Substitutions in a helical minibinder against an archaeal thioredoxin

The chemical problem at this site was how to cover a surface that is comfortable in water. The target was a thioredoxin from Archaea, possibly one domain of the full protein, and its N-terminal region mixes many acidic side chains with a few hydrophobic ones. Burying a carboxylate strips away its water, and a binder has to repay that cost while also fitting the shape underneath. All structures here were computed, and each change in binding reflects how a structure prediction model rated that variant's interface, with nothing measured.

The target sequence: MPDLFADAENWVEVDKENYEHEVIEADKPVMLEFWGKKCKKCEDATPMIQRLAKEYLGQLKFCHWECPCLYAVKKLGVRNLPTLYFYANGERISKLSEKDQINEEAVKRELDSLLKQYS

The starting binder, 75 residues long: SAREIVEQAMRMLASAVRAYVRLVQRILARARELLQQGMEEAVRQQLQRALERARQRFVSYVREILRRAREELAQ

A model of the two together, with the target as the first chain:
């Protein structure tokens, strides 16, 4: 069943000005994707992330940070794109940053683990 | 400094406005997709509420930005 607001809210755009509020201060677990417009692997991963966002609707907040370059997020430890950080209660619990390991099974394992730790 | 506190609040507000506009655009685009699928009743039942939820989230975020700025200026 479509849910007009929930579908639209499950893609939250983040930048350095709202990162603390949207991610650190979130009242539920967060997956934060660092991505870029010139990133082919980010483009390839998008359908999978969209499917997972639908599967976990309401359980996690899916945040996306468009990086014009890696320097913009170097202070957060991001060295390649895409990179996924998983947060609970303002702390980064885990990450997926290796290209060959960002697939649906790996991300789902991290999401399930995050939900278990949060609860 | 007071200048830095005000300038940060302005940047955060600009970011909040961009996020709000993008959220509204996404809501409307999704509604258009549902109409193309013949789901007019679902759109009629949900659209006003979805837009109001987006507005409430934006207002709440702006209030928090201003609260922090006031608190920091009082120090």
């Amino acid at each position: 069943m479509p849910d007009l607001f929930a579908d639209a809210e499950n893609w939250v755009e983040v930048d350095k000005e709202n990162y603390e509020h949207e991610v650190i201060e979130a009242d539920k677990p967060v997956m934060l994707e660092f991505w870029g417009k010139k990133c082919k692997k980010c483009e390839d991963a998008t359908p999978m992330i969209q499917r997972l966002a639908k599967e976990y609707l309401g359980q996690l907040k899916f945040c996306h940070w468009e990086c014009p370059c890696l320097y913009a997020v170097k202070k957060l430890g991001v060295r390649n794109l895409p990179t996924l950080y998983f947060y609970a209660n303002g702390e980064r619990i885990s990450k997926l940053s290796e290209k060959d390991q960002i697939n649906e099974e790996a991300v789902k394992r991290e999401l399930d683990s995050l939900l278990k730790q949060y609860s | 400094s007071a200048r830095e506190i005000v300038e940060q609040a302005m940047r955060m507000l600009a970011s909040a406005v961009r996020a709000y506009v993008r959220l509204v655009q996404r809501i409307l685009a999704r509604a258009r997709e549902l109409l193309q699928q013949g789901m007019e009743e679902a759109v009629r039942q949900q659209l006003q509420r979805a837009l109001e939820r987006a507005r409430q989230r934006f207002v709440s975020y702006v209030r928090e930005i201003l609260r922090r700025a006031r608190e920091e200026l009082a120090q």

The binder had two helices joined by a loop, and the model could not place it on the target with confidence. A script chose the substitutions, and each candidate was compared with the running best, initially this starting design.

The first candidate, S15->R in the binder's first helix, had essentially no predicted effect. Arginine offered a long, positive side chain in place of a small hydroxyl group, which in general suits an acidic partner. The binder's placement was uncertain with either residue, however, so no contact could be assigned, and serine stayed.

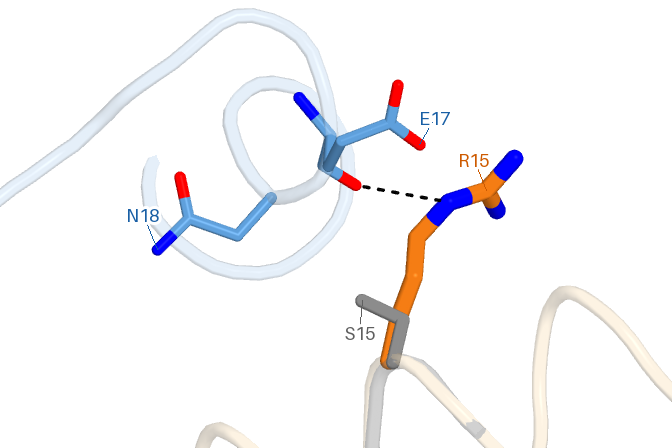
S15->R near target E17 and N18, with the old binder laid onto the new pose; in the close-ups the old side chain is gray, the new one orange and target residues blue. In every panel, a dashed line is a polar contact in that particular model; the discussion ignores those that don't recur across predictions.

With R26->K, also in the first helix, the predicted effect was neutral. The lysine was modelled against target A8, with a hydrogen bond to the backbone of target W11, whereas the arginine had no reliable placement to compare. The exchange preserved the positive charge, and these local contacts did not amount to a better interface. It was not kept.

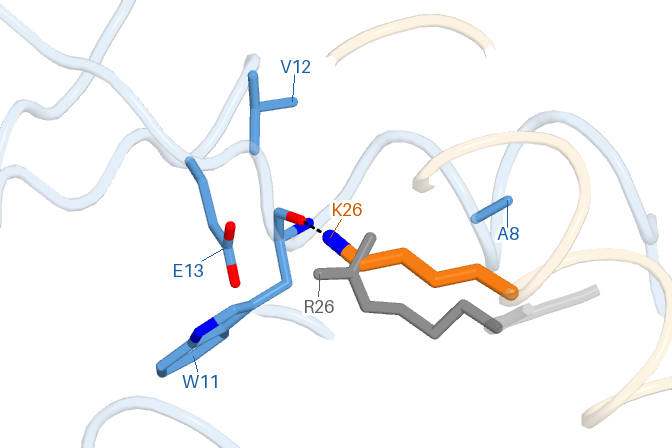
R26->K with target A8, W11, V12 and E13.

R22->K, one helical turn earlier, made no real difference to predicted binding. Where the starting design had given no dependable contacts, the lysine rested against target E13. That put a positive side chain beside an acidic one, though without a salt bridge, and the starting design remained the running best.

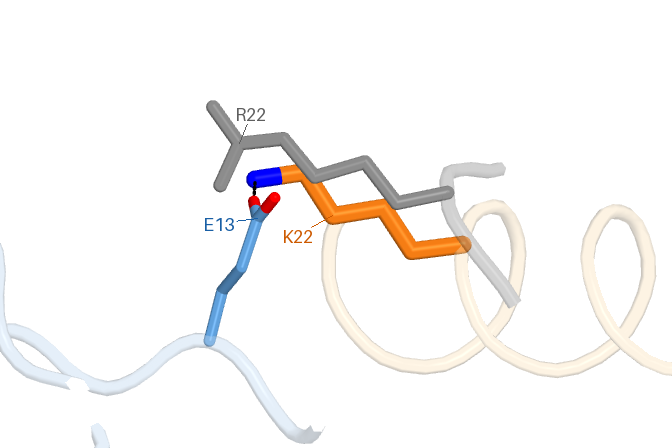
R22->K beside target E13.

In the binder's second helix, Y61->M left the prediction about where it was. A flexible thioether chain replaced an aromatic ring and its hydroxyl, but neither version docked convincingly. A neutral result on such an unsettled background said little about what the position needed. Tyrosine was retained.

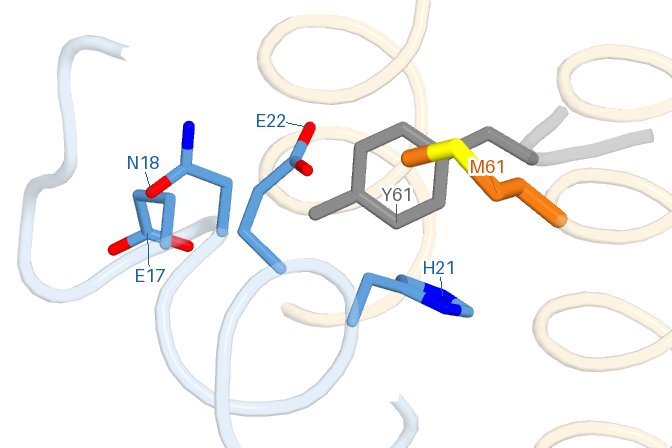
Y61->M near target E17, N18, H21 and E22.

The predicted effect of Q8->D was negligible. This put a short, negative side chain in place of a neutral amide near the beginning of the binder's first helix. The aspartate made no consistent contact with the target, and the glutamine had no settled position to compare it with, so the substitution was dropped.

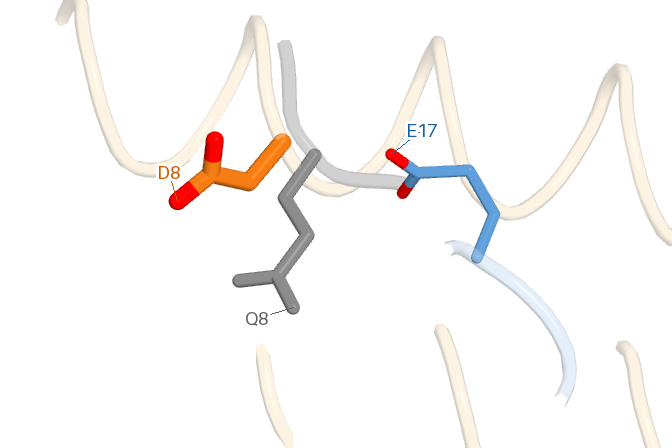
Q8->D near target E17.

M39->R, in the loop between the binder's helices, had a large positive predicted effect and became the running best. The binder now had a defined pose, with its second helix lying against target F5 and reaching target D3 and E9. Yet R39 itself only grazed target L4, far too little contact to explain the gain. One possibility is that a positive charge helped draw this end of the binder toward the acidic target. Another is that arginine favored a useful loop shape. Both are inferences, since no salt bridge from R39 appeared.

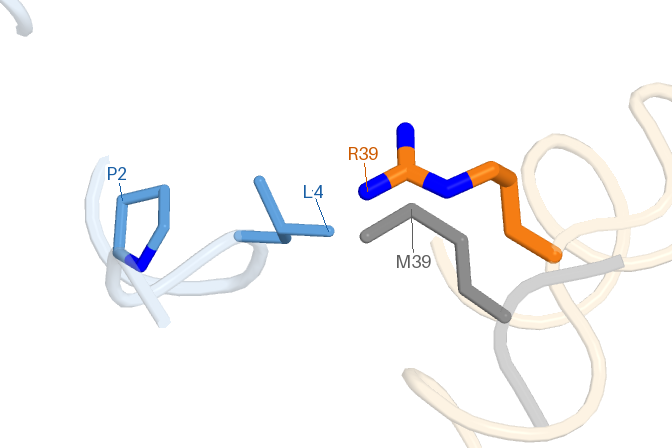
M39->R with target P2 and L4.

On that background, A50->P in the second helix gave a strongly negative predicted effect. The alanine had sat against the ring of target F5, and with proline the model could no longer place the binder reliably. Proline lacks the backbone NH needed for helical hydrogen bonding and tends to kink a helix, so it probably distorted the surface that held F5. Alanine stayed.

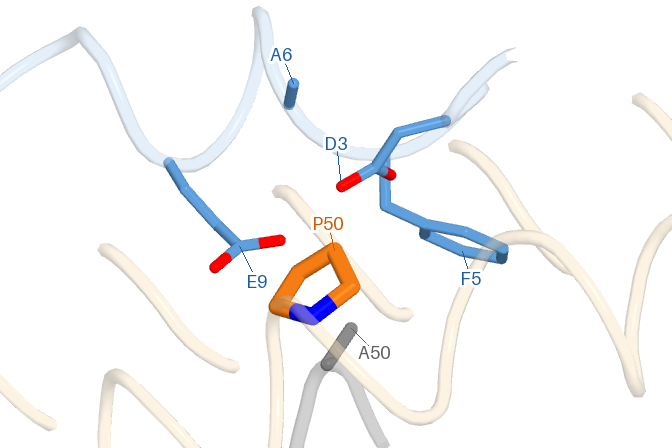
A50->P with target D3, F5, A6 and E9, the variant laid onto the earlier design's pose.

For L47->P, the predicted effect was negative and large. Binder L47, about a turn from A50, had also leaned on target F5, and again the defined pose disappeared. The substitution removed a branched hydrophobic side chain and introduced a helix breaker at once, so the two likely causes could not be separated. It was discarded.

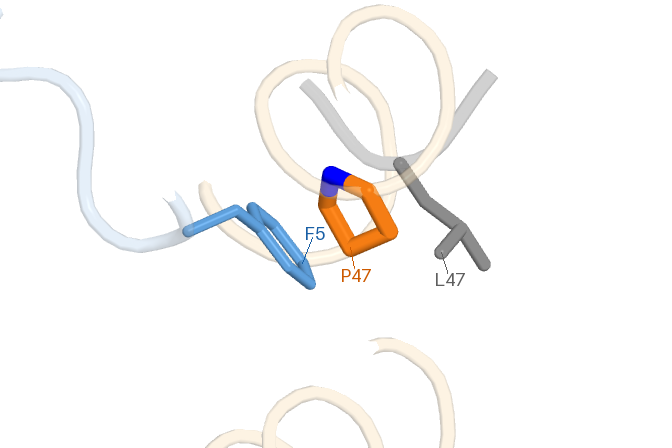
L47->P beside target F5, the variant laid onto the earlier design's pose.

R53->L, further along the second helix, came out roughly even in the prediction. The arginine had formed salt bridges with target D3 and E9, while leucine simply lay against E9. Elsewhere, binder Q46 picked up contact with target M1, and binder R26 lost its hydrogen bond to the backbone of target A8. Exposed salt bridges often yield little net benefit because water competes for both partners, which may be why these were dispensable. The running best kept R53.

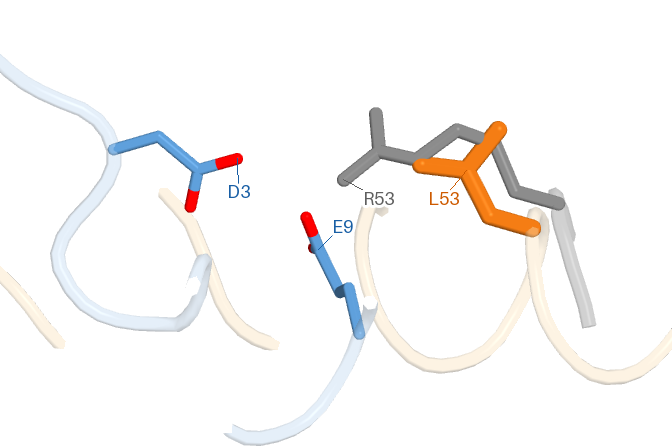
R53->L with target D3 and E9.

Back in the loop, R39->Q had a sharply negative predicted effect. The arginine's light touch on target L4 became an equally light one on target P2, and the whole pose shifted. Binder R26 lost its salt bridge with target E13, binder I27 left target F5, and binder R30 lost its hydrogen bond to the backbone of target L4. New packing of binder L23 and R26 on target A8, and of R30 on L4, did not compensate.

Polarity alone was evidently not enough at position 39. Methionine and glutamine are both uncharged and both did much worse than arginine, which fitted an electrostatic role without proving it. R39 was retained.

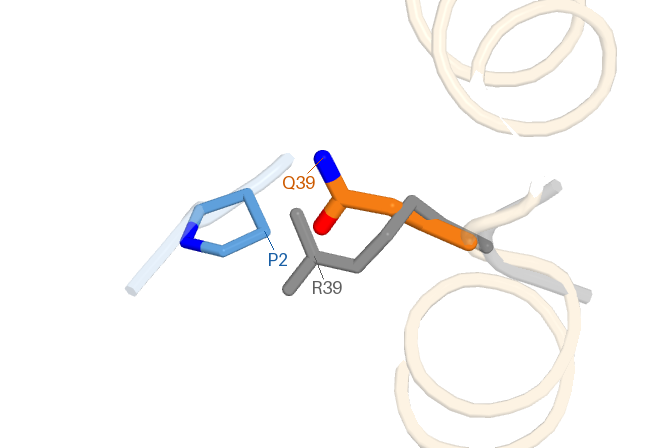
R39->Q near target P2, with the old binder laid onto the new pose.

The predicted effect of Y61->F was plainly negative. Both rings packed against target N18 and H21, and binder Q8 even gained a hydrogen bond to target E17, so the contacts did not account for the loss. The only chemical difference was the hydroxyl, which may have suited these polar surroundings better than a bare ring edge. Tyrosine stayed.

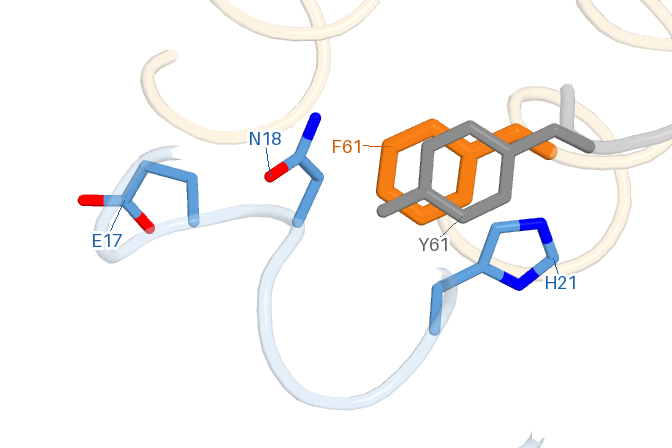
Y61->F with target E17, N18 and H21.

A19->F, in the first helix, produced a clear positive predicted effect and was carried forward alongside R39. The alanine had scarcely reached target E13, whereas the phenylalanine spread across target E13, V14, D15 and N18. Binder Q8 also gained a hydrogen bond to target E17, and binder Q46 gained packing on target L4. The ring probably filled space that a methyl group had left empty. Even a largely polar stretch offers backbone and side-chain carbons for a flat hydrophobic group to lie on.

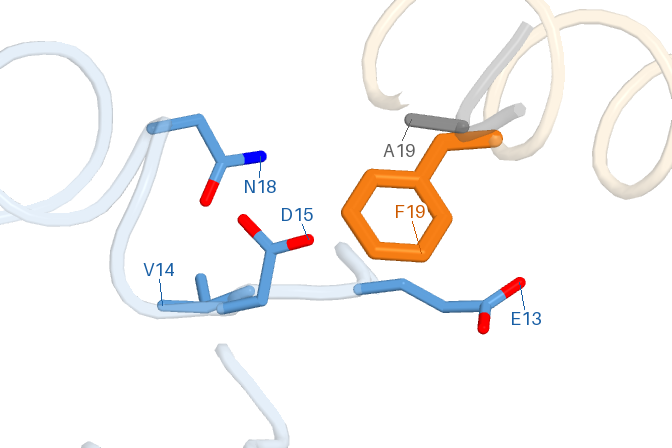
A19->F with target E13, V14, D15 and N18.

Y61->K, made on this new running best, had a large negative predicted effect. By this point the tyrosine was hydrogen bonding to the backbone of target E17 as well as packing on target N18 and H21. Lysine gave up those contacts for a salt bridge with target E22, and binder R22 gained one with target E66. Meanwhile binder Q8 lost its bond to target E17, and binder F19 lost contact with target N18. The new charge pairs apparently could not replace a well-seated ring, and the candidate was rejected.

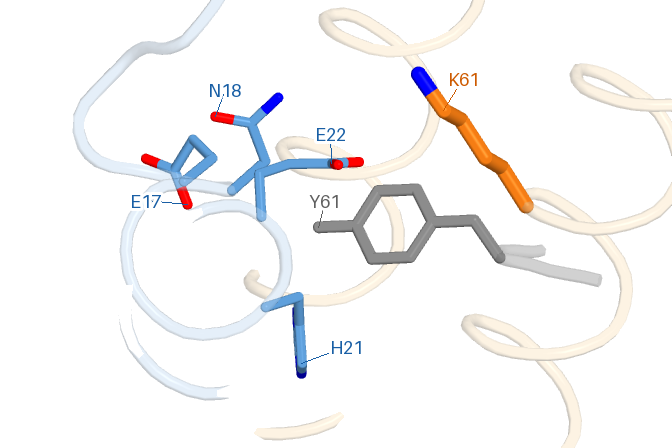
Y61->K with target E17, N18, H21 and E22.

V17->E in the binder's first helix was neutral in the prediction. Neither the valine nor the glutamate kept any regular contact with the target. The added negative charge was presumably tolerated because it lay away from the interface, and the running best was unchanged.

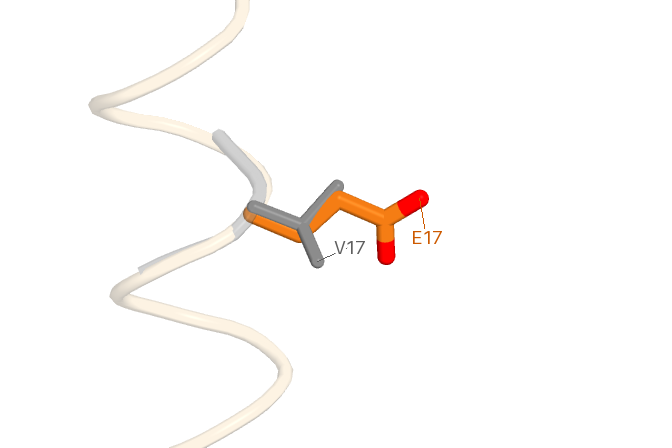
V17->E, with no target residue close enough to be drawn.

R32->I, late in the same helix, had no appreciable predicted effect. This binder position also stayed clear of the target with either side chain, and arginine was kept. Losing a positive charge here cost little, which suggested that any electrostatic benefit at position 39 depended on location more than on the binder's net charge.

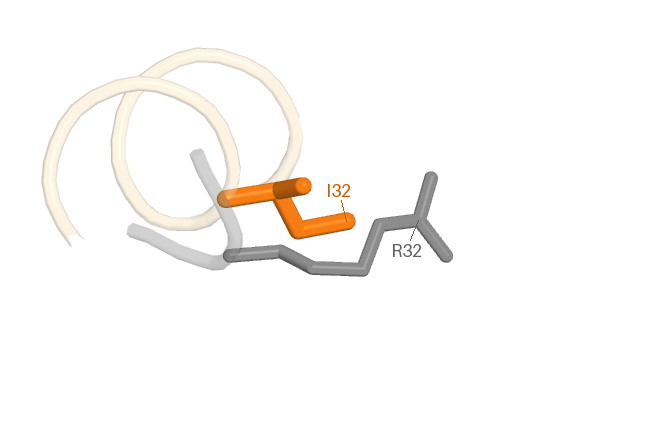
R32->I, with no target residue near enough to appear.

With Y61->V, the predicted effect was clearly negative. The short, branched valine only brushed target E22, losing the tyrosine's backbone hydrogen bond to target E17 and its packing on target N18 and H21. Binder E64 gained contact with target H21, but binder Q8 and S15 both lost their contacts with target E17. Valine probably lacked the reach to hold this end of the interface together, so it was not adopted. The earlier indifference to methionine at position 61 had come before there was a stable pose to lose.

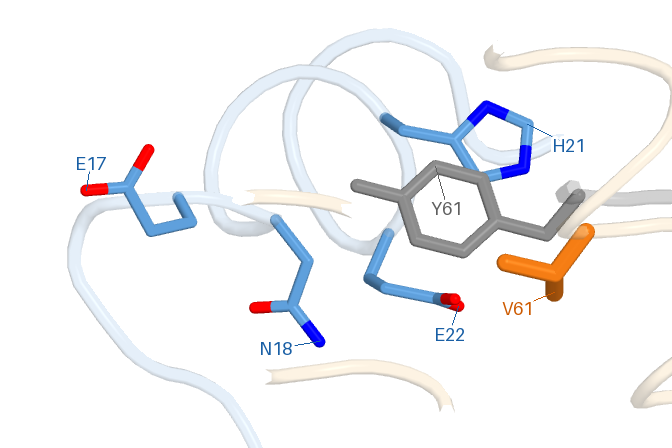
Y61->V with target E17, N18, H21 and E22.

The best design overall carried A19->F + M39->R. Its modelled interface was confident, and its predicted binding was far better than that of the start.

The final sequence: SAREIVEQAMRMLASAVRFYVRLVQRILARARELLQQGREEAVRQQLQRALERARQRFVSYVREILRRAREELAQ

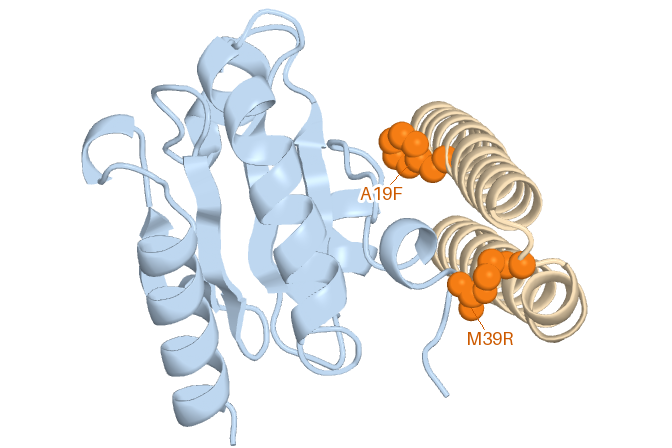
The whole final complex, with the target pale blue, the binder pale orange and the side chains that differ from the start as orange spheres.

Taken together, the predictions favored a binder that gathered hydrophobic side chains around target L4 and F5. Binder I27, A31, L34, L47 and A50 surrounded the F5 ring, while binder Q46 and R30 hydrogen bonded to the nearby target backbone. Further along, the model preferred a broad ring at binder position 19 over target E13 to N18, and tyrosine at position 61 against target N18 and H21, bonded to the backbone of target E17. It also strongly preferred arginine at loop position 39, despite minimal direct contact.

Binder arginines met the acidic side chains: R11 paired with target E17, R18 with D15, R22 and R26 with E13, R30 with D7, R53 with D3 and E9, and R68 with E25. Most of these pairs were not tested in the settled pose, and R53 could be replaced at little predicted cost, as could the non-contacting binder V17 and R32. The predictions argued against proline in the helix beside target F5, against methionine or glutamine at binder position 39, and against trading binder Y61 for a plain ring, a short branch or a charge, even one that gained a salt bridge.